Student: The target is an archaeal SprT-like domain-containing protein, with this sequence: MEQKLQEIFNHYNKKYRLNLKLILNPFTKIGGGAYFTGMTKTITIHLQRLLTYYHNSPTFRKRIGKIDVNILPIFALLHEFKHAIERCKDADEYDYKYFSFTGNYHKNPAELEADAFARKELNKWI

The starting minibinder is: KEIDFDEYFSRAAEEAGLDEDEKEELMNYAAVFIRMITVAFADPGLSFDEKEKAYHYYARVVGTRIKNEKIRELFLKVLEEILKELKSQ

Predicted complex (target, then binder):
């Protein structure tokens, strides 16, 4: 899995010229299963936490649909890449719009767009 | 020991003699900043120095959106006061 994620990461990082970093399975006790940190231009994937979050969050499963656990990390990586792609266009505008949304996190337009991107791009890698 | 950002902004609004519309404007911008910094401070991928850089970054991102100079200056002043308190802990 880690080699596959690194391959996919390298492809999109080069394609969109994002100069991102990828961290896989950090030793930290805190953090979600997958996230993009704009300030450090880093995508982080923790495989076990991602799987645990998927199994323990009905709201997340409702938002993204049922996904094979062997495909979930690829989906998550592609989802985080969309955040990075859009932020690269105008970081201040992206961050302000993202955090100005006051509704349910799972209905944030940026989250929904990232899901849609991940679903579309996923077909290239499965 | 936890900093109450809303209390800092509310107190500052009263001390500055803001009317209800001005206070609402200040508190709305403060809420955006609070959401940004809450996520950043909880992020284990950020060092202490990177969290401080995020604080200043988000202060600028929100501050540049505040067109009313009086409200912008008060917003930034309160954030500097909060940062000094955070660093004193």
């Amino acid at each position: 899995m880690e080699q596959k994620l690194q391959e996919i990461f390298n492809h999109y990082n080069k394609k969109y010229r994002l100069n991102l970093k990828l961290i896989l399975n950090p030793f930290t006790k805190i953090g979600g299963g997958a996230y993009f940190t704009g300030m450090t231009k880093t995508i982080t994937i923790h495989l076990q936490r991602l799987l645990t979050y998927y199994h323990n969050s009905p709201t997340f499963r409702k938002r993204i649909g049922k996904i094979d656990v062997n495909i979930l990390p690829i989906f998550a990586l592609l989802h985080e890449f969309k955040h990075a792609i859009e932020r690269c266009k105008d970081a201040d505008e992206y961050d302000y719009k993202y955090f100005s949304f006051t509704g349910n996190y799972h209905k944030n337009p940026a989250e929904l767009e990232a899901d849609a991107f991940a679903r579309k791009e996923l077909n290239k890698w499965i | 020991k936890e900093i109450d950002f809303d209390e800092y902004f509310s107190r500052a609004a009263e001390e500055a003699g803001l009317d209800e519309d001005e206070k609402e404007e200040l508190m709305n911008y403060a809420a955006v900043f609070i959401r940004m910094i809450t996520v950043a401070f909880a992020d284990p991928g950020l060092s202490f120095d990177e969290k401080e850089k995020a604080y200043h970054y988000y202060a600028r991102v929100v501050g540049t959106r505040i067109k009313n100079e009086k409200i912008r200056e008060l917003f930034l002043k309160v954030l500097e006061e909060i940062l000094k308190e955070l660093k004193s802990q």

All structures and outcomes here are computed predictions about the binding interface, not measurements.

Would you keep or drop a binder with Val32Leu, Val39Phe, Pro44Ser and Arg60His?

Tutor: Drop it; predicted binding suffers, and the starting design remains the incumbent. Its two valines in helix 2 pack against target Phe99, its loop Pro44 meets target Thr28, Ile30 and Gly31, and its Arg60 forms a salt bridge with target Asp92. Larger side chains may crowd Phe99, and histidine is usually uncharged, but the variant has no reliable pose to check.

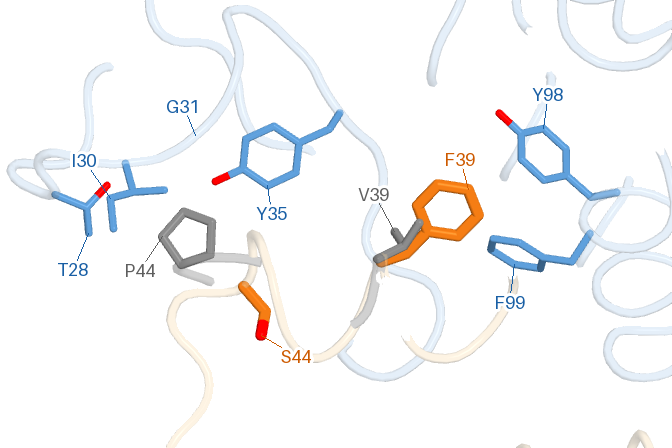
Val39Phe and Pro44Ser overlaid on the incumbent's pose near target Ile30 and Phe99, with old side chains gray, new ones orange and target residues blue. In every panel, a dashed line is a polar contact in that particular model; the discussion ignores those that don't recur across predictions.

Student: Is the Tyr29Phe, Arg72Lys variant worse at binding than the incumbent?

Tutor: No, it's predicted to be better, and takes over. Binder position 29 only grazes target Tyr96 with either ring, and position 72 makes no lasting contact. Binder Pro44 loses target Thr28. These contacts don't explain the gain.

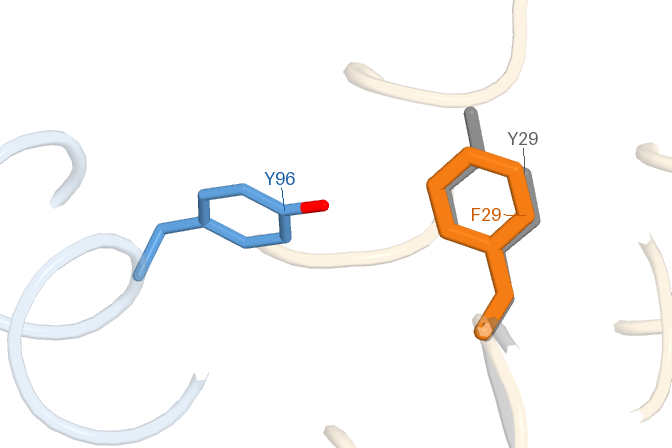
Tyr29Phe beside target Tyr96.

Student: Do Arg35Ile and Tyr57Asn make the binder stickier?

Tutor: No, far less sticky in the prediction, with no dependable pose. The incumbent's Arg35 hydrogen-bonds to the backbone of target Phe99, which an isoleucine side chain cannot do. Its Tyr57, in helix 3, packs against target Met39 and hydrogen-bonds to target Arg87, Asp92 and Asp95. Asparagine is probably too short to do all that.

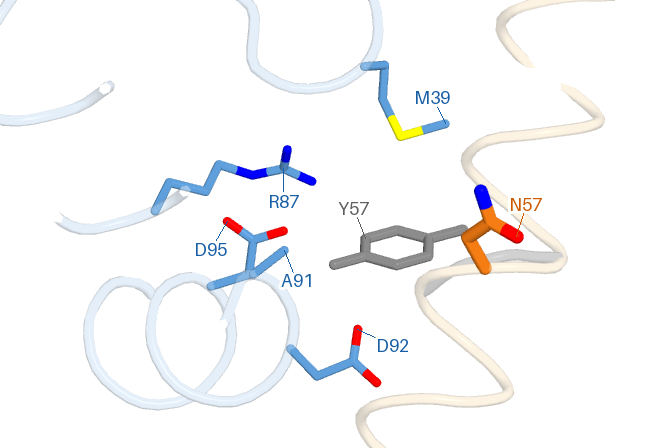
Tyr57Asn overlaid on the incumbent's pose near target Met39, Arg87, Asp92 and Asp95.

Student: Are Phe29Met and Val61Phe expected to increase affinity?

Tutor: No, a large decrease is expected, and the placement becomes uncertain. Binder Phe29 is peripheral, whereas Val61 nestles against target Asp92 and Tyr96. A phenyl ring may not fit there, though the methionine could also contribute.

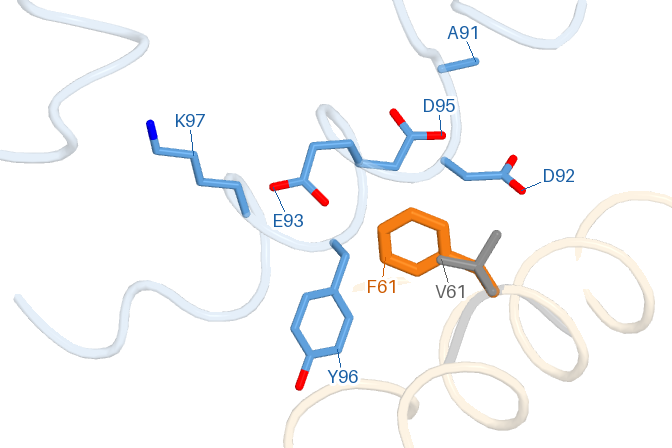
Val61Phe overlaid on the incumbent's pose near target Asp92 and Tyr96.

Student: Suppose Asp43Asn and Arg65Glu are introduced. What happens to binding?

Tutor: It is predicted to weaken sharply, leaving no trustworthy pose. The incumbent's loop Asp43 hydrogen-bonds to target Thr37, while its Arg65 pairs with target Glu93 and rests on target Tyr96. Glutamate would face a like charge, and neutral asparagine may be a poorer hydrogen-bond acceptor.

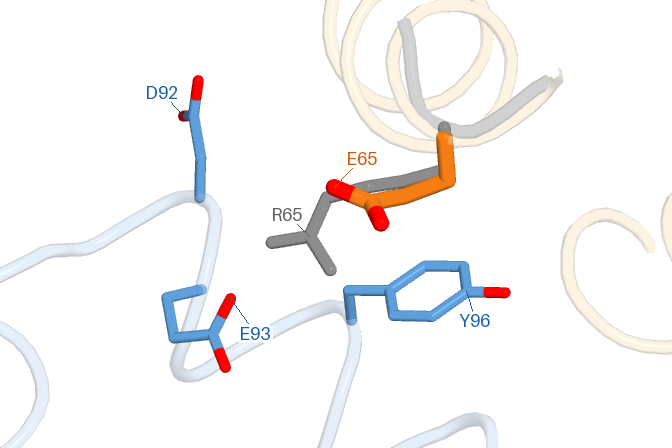
Arg65Glu overlaid on the incumbent's pose near target Glu93 and Tyr96.

Student: How do Arg65Lys and Glu80Pro alter the interaction?

Tutor: The modelled interaction is enhanced, making this the incumbent. Lysine keeps both the salt bridge to target Glu93 and the packing on target Tyr96. Position 80, in helix 4, has no steady contact before or after. Binder Ala54 firms up its contact with target Met39, and binder Tyr57 gains a hydrogen bond to target Ala91's backbone. Neither mutation can be credited alone.

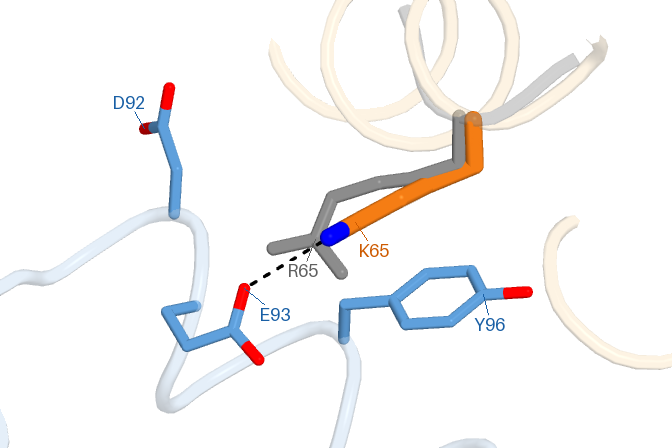
Arg65Lys with target Asp92, Glu93 and Tyr96.

Student: Would you keep or drop Val32Thr with Val39Ser?

Tutor: Keep them; predicted binding improves, so both carry forward. Threonine, shaped much like valine, retains the packing on target Tyr96 and Phe99 and adds target Ser100. Serine at 39 still touches target Phe99. Small polar groups may suit this partly polar surface, although no new hydrogen bond appears.

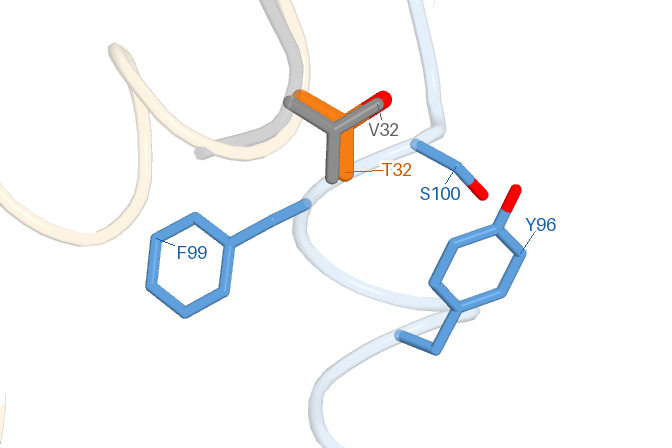
Val32Thr with target Tyr96, Phe99 and Ser100.

Student: Is the Ala54Leu, Lys65Leu variant worse at binding than the incumbent?

Tutor: Yes, far worse by prediction, and it finds no convincing pose. Binder Ala54 sits against target Met39, where leucine may be too bulky. Leucine at 65 also gives up the charge that pairs with target Glu93.

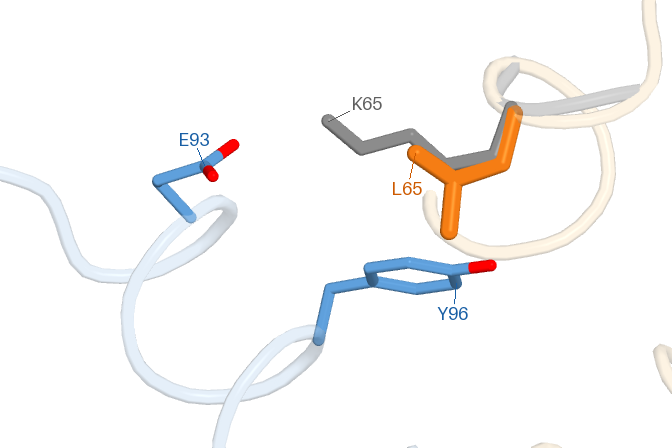
Lys65Leu overlaid on the incumbent's pose near target Glu93 and Tyr96.

Student: Do Phe29Pro and Tyr57Met make the binder stickier?

Tutor: No, it is modelled as much less sticky, with its position unresolved. Methionine cannot reproduce binder Tyr57's hydrogen bonds to target Ala91, Asp92 and Asp95. Position 29 hardly meets the target, but proline there could distort helix 2.

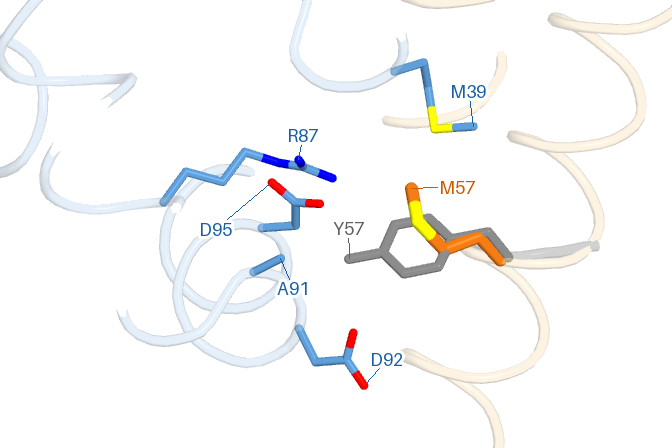
Tyr57Met overlaid on the incumbent's pose near target Ala91, Asp92 and Asp95.

Student: Are Asp43Asn and Lys65Tyr expected to increase affinity?

Tutor: No, a steep decrease is expected, without a reliable pose. Tyrosine might pack on target Tyr96, but cannot form lysine's salt bridge to target Glu93. The binder's link to target Thr37 is altered too, so the cause stays ambiguous.

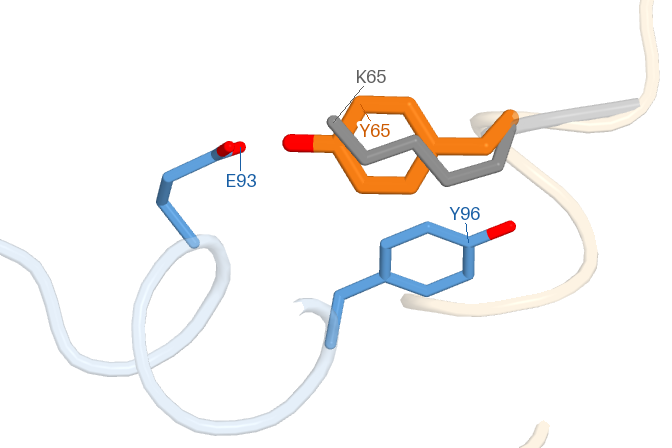
Lys65Tyr overlaid on the incumbent's pose near target Glu93 and Tyr96.

Student: Suppose the binder gets Ala12Gly, Leu26Phe, Asn28Arg and Lys51Ala. What happens?

Tutor: Predicted binding improves, and all four join the incumbent. These positions, spread over the first three helices, make no stable target contact before or after, and binder Met36 loses its packing on target Tyr96. The contacts leave this gain unexplained.

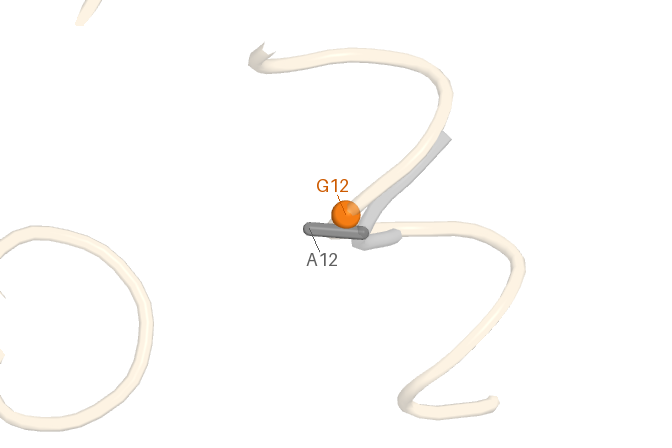
Ala12Gly, with no target residue close enough to draw.

Student: How do Lys1Asn and Glu2Pro alter the interaction?

Tutor: The computed interaction is essentially unaltered, so the incumbent stays. Both lie in the binder's N-terminal loop, and neither the old nor the new residues engage the target steadily.

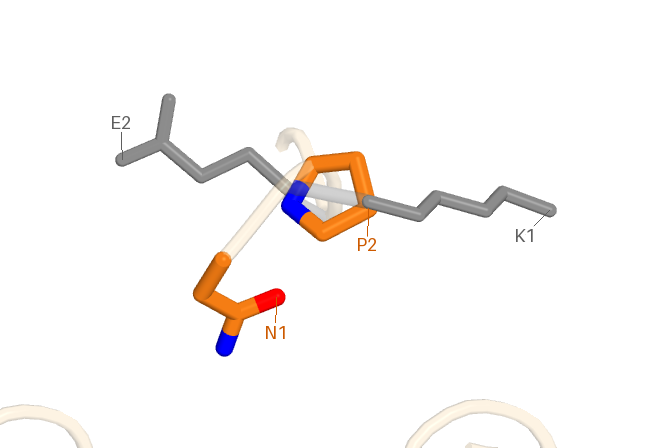
Lys1Asn and Glu2Pro, with the old binder overlaid on the new pose and no target residue nearby.

Student: Would you keep or drop Phe33His with Glu50Gln?

Tutor: Drop them; predicted binding suffers greatly. The pose shifts, although binder position 33 has no steady target contact and position 50 merely brushes target Thr40 in both versions. Perhaps Phe33 supports helix 2 within the binder, but the contacts cannot show that.

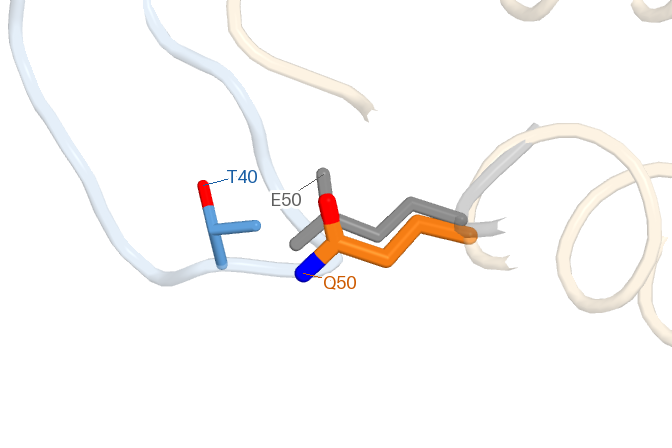
Glu50Gln beside target Thr40.

Student: Is the Ser39Gly, Glu50Asp variant worse at binding than the incumbent?

Tutor: Yes, it's predicted to be worse. Glycine loses serine's packing on target Phe99, and the shorter aspartate loses the faint touch on target Thr40. Binder position 39 seems to need some side chain, and glycine may also loosen the helix.

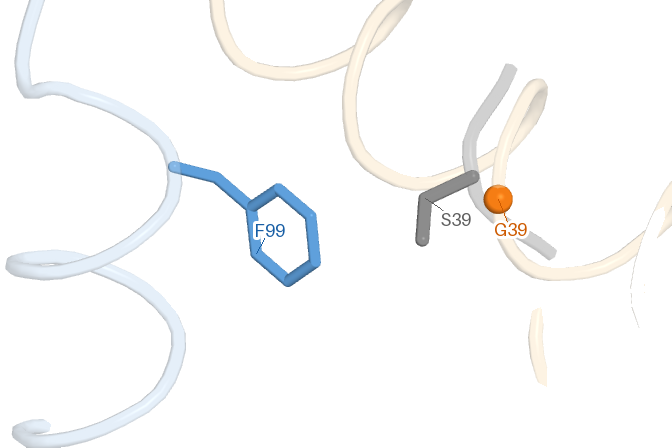
Ser39Gly beside target Phe99.

Student: Do Met36His and Arg60Lys make the binder stickier?

Tutor: No, far less sticky in the model, and no pose is credible. Binder Met36 lies against target Asp95 and Phe99, where a rigid polar ring may fit poorly. Lysine at 60 keeps the charge, but may not match arginine's reach toward target Asp92.

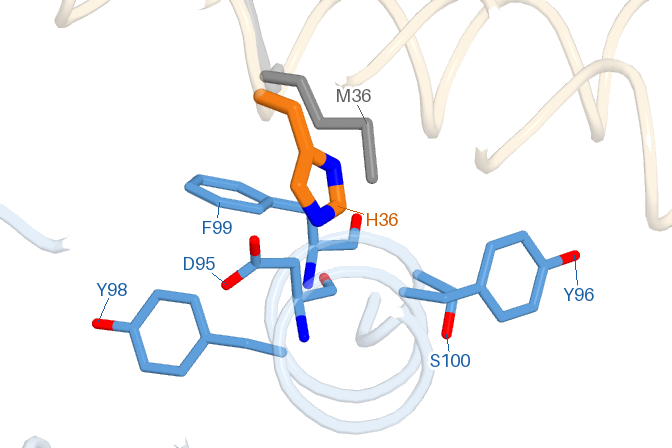
Met36His overlaid on the incumbent's pose near target Asp95 and Phe99.

Student: Are Met36Arg, Asp43Asn, Ala54Val and Val61Thr expected to increase affinity?

Tutor: No, a large drop is expected, with the pose in doubt. Four contact sites change together. Arginine puts a charge by target Phe99, asparagine removes one by target Thr37, valine adds bulk against target Met39, and threonine adds polarity by target Asp92 and Tyr96. Any could be responsible.

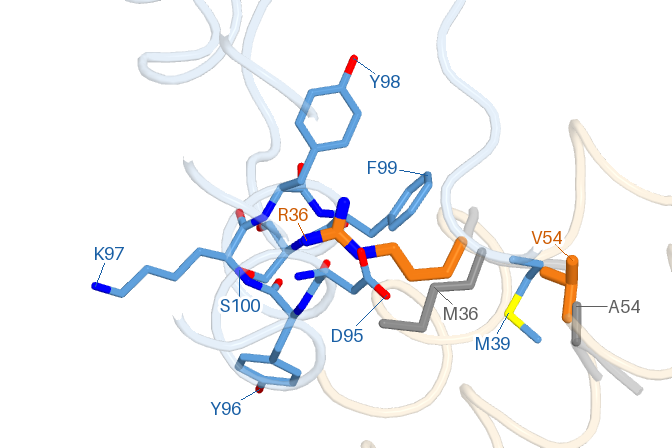
Met36Arg and Ala54Val overlaid on the incumbent's pose near target Met39, Asp95 and Phe99.

Student: Suppose Asp43Asn is paired with Pro44Ala. What happens to binding?

Tutor: It is predicted to weaken greatly. Binder residue 43 trades its hydrogen bond to target Thr37 for a backbone hydrogen bond with target Tyr35, and residue 44 moves from target Ile30 to Thr37. Binder Leu46 loses target Thr37, though binder Met36 regains target Tyr96. The aspartate and rigid proline may together hold this loop in register.

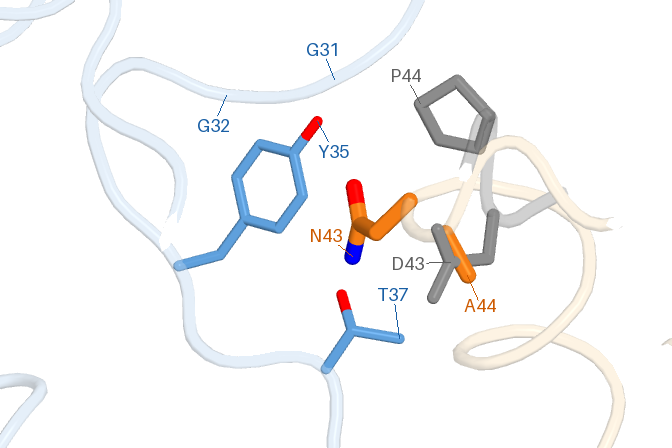
Pro44Ala and Asp43Asn near target Tyr35 and Thr37, with the old binder overlaid on the new pose.

Student: How do Gly45Tyr, Ala54Arg, Tyr57Phe and Tyr58Phe alter the interaction?

Tutor: The predicted interaction is greatly diminished, and the placement is unreliable. Large side chains replace binder Gly45, which skims target Tyr35, and Ala54, which abuts target Met39. Position 57 loses the hydroxyl that can bond to target Asp92 and Asp95, and position 58, packed on Asp95, loses its hydroxyl too. Crowding and lost hydrogen bonds are both plausible causes.

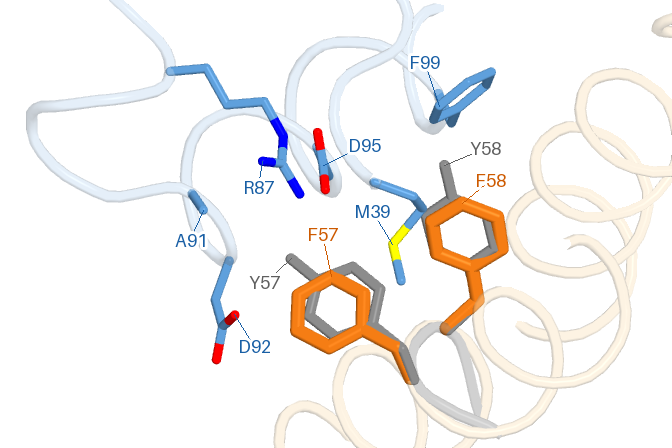
Tyr57Phe and Tyr58Phe overlaid on the incumbent's pose near target Met39, Asp92 and Asp95.

Student: Would you keep or drop Met36Thr with Asp43Glu?

Tutor: Drop them; predicted binding suffers badly, with no well-defined pose. Threonine may be too short to span target Asp95 and Phe99 as methionine does. Glutamate keeps aspartate's charge, but its extra length may misplace the hydrogen bond to target Thr37.

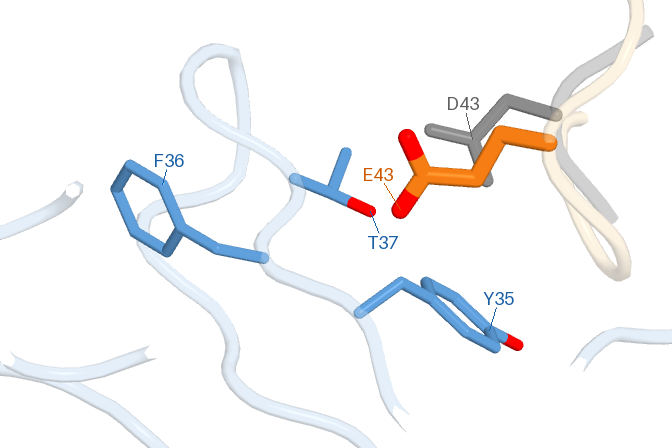
Asp43Glu overlaid on the incumbent's pose near target Tyr35, Phe36 and Thr37.

Student: Which design comes out best overall?

Tutor: The incumbent from round eleven, predicted to bind far better than the start, with a confidently modelled interface. It carries Ala12Gly, Leu26Phe, Asn28Arg, Tyr29Phe, Val32Thr, Val39Ser, Lys51Ala, Arg65Lys, Arg72Lys and Glu80Pro.

Its sequence is: KEIDFDEYFSRGAEEAGLDEDEKEEFMRFAATFIRMITSAFADPGLSFDEAEKAYHYYARVVGTKIKNEKIKELFLKVLPEILKELKSQ

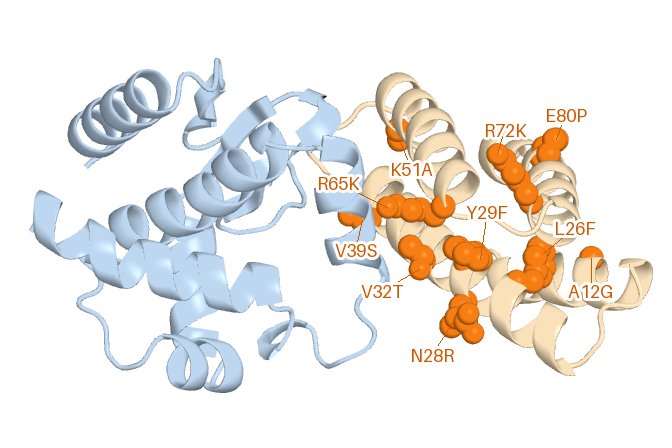
The final complex, with the target pale blue, the binder pale orange and side chains that differ from the start as orange spheres.

Student: What does this target want from a binder?

Tutor: The predictions favor complementing its acidic helix with the binder's helix 3: Arg60 for target Asp92, a positive side chain such as Lys65 for target Glu93, and Tyr57 hydrogen-bonding to target Asp92 and Asp95. Binder Tyr58 packs on target Asp95, while compact Ala54 and Val61 fit against target Met39 and Tyr96 respectively.

Around target Phe99, they favor small side chains at binder positions 32 and 39, here threonine and serine, with flexible Met36 and Arg35 bonding to the target backbone. In the binder's loop, they favor Asp43 and Leu46 against target Thr37, and Pro44 against target Ile30.

They disfavor added bulk at binder positions 39, 54 and 61, glycine at 39, losing the positive charge at 65, and replacing Phe33, Met36, Asp43 or Tyr57. Since every round combines mutations, each single-position preference remains an inference.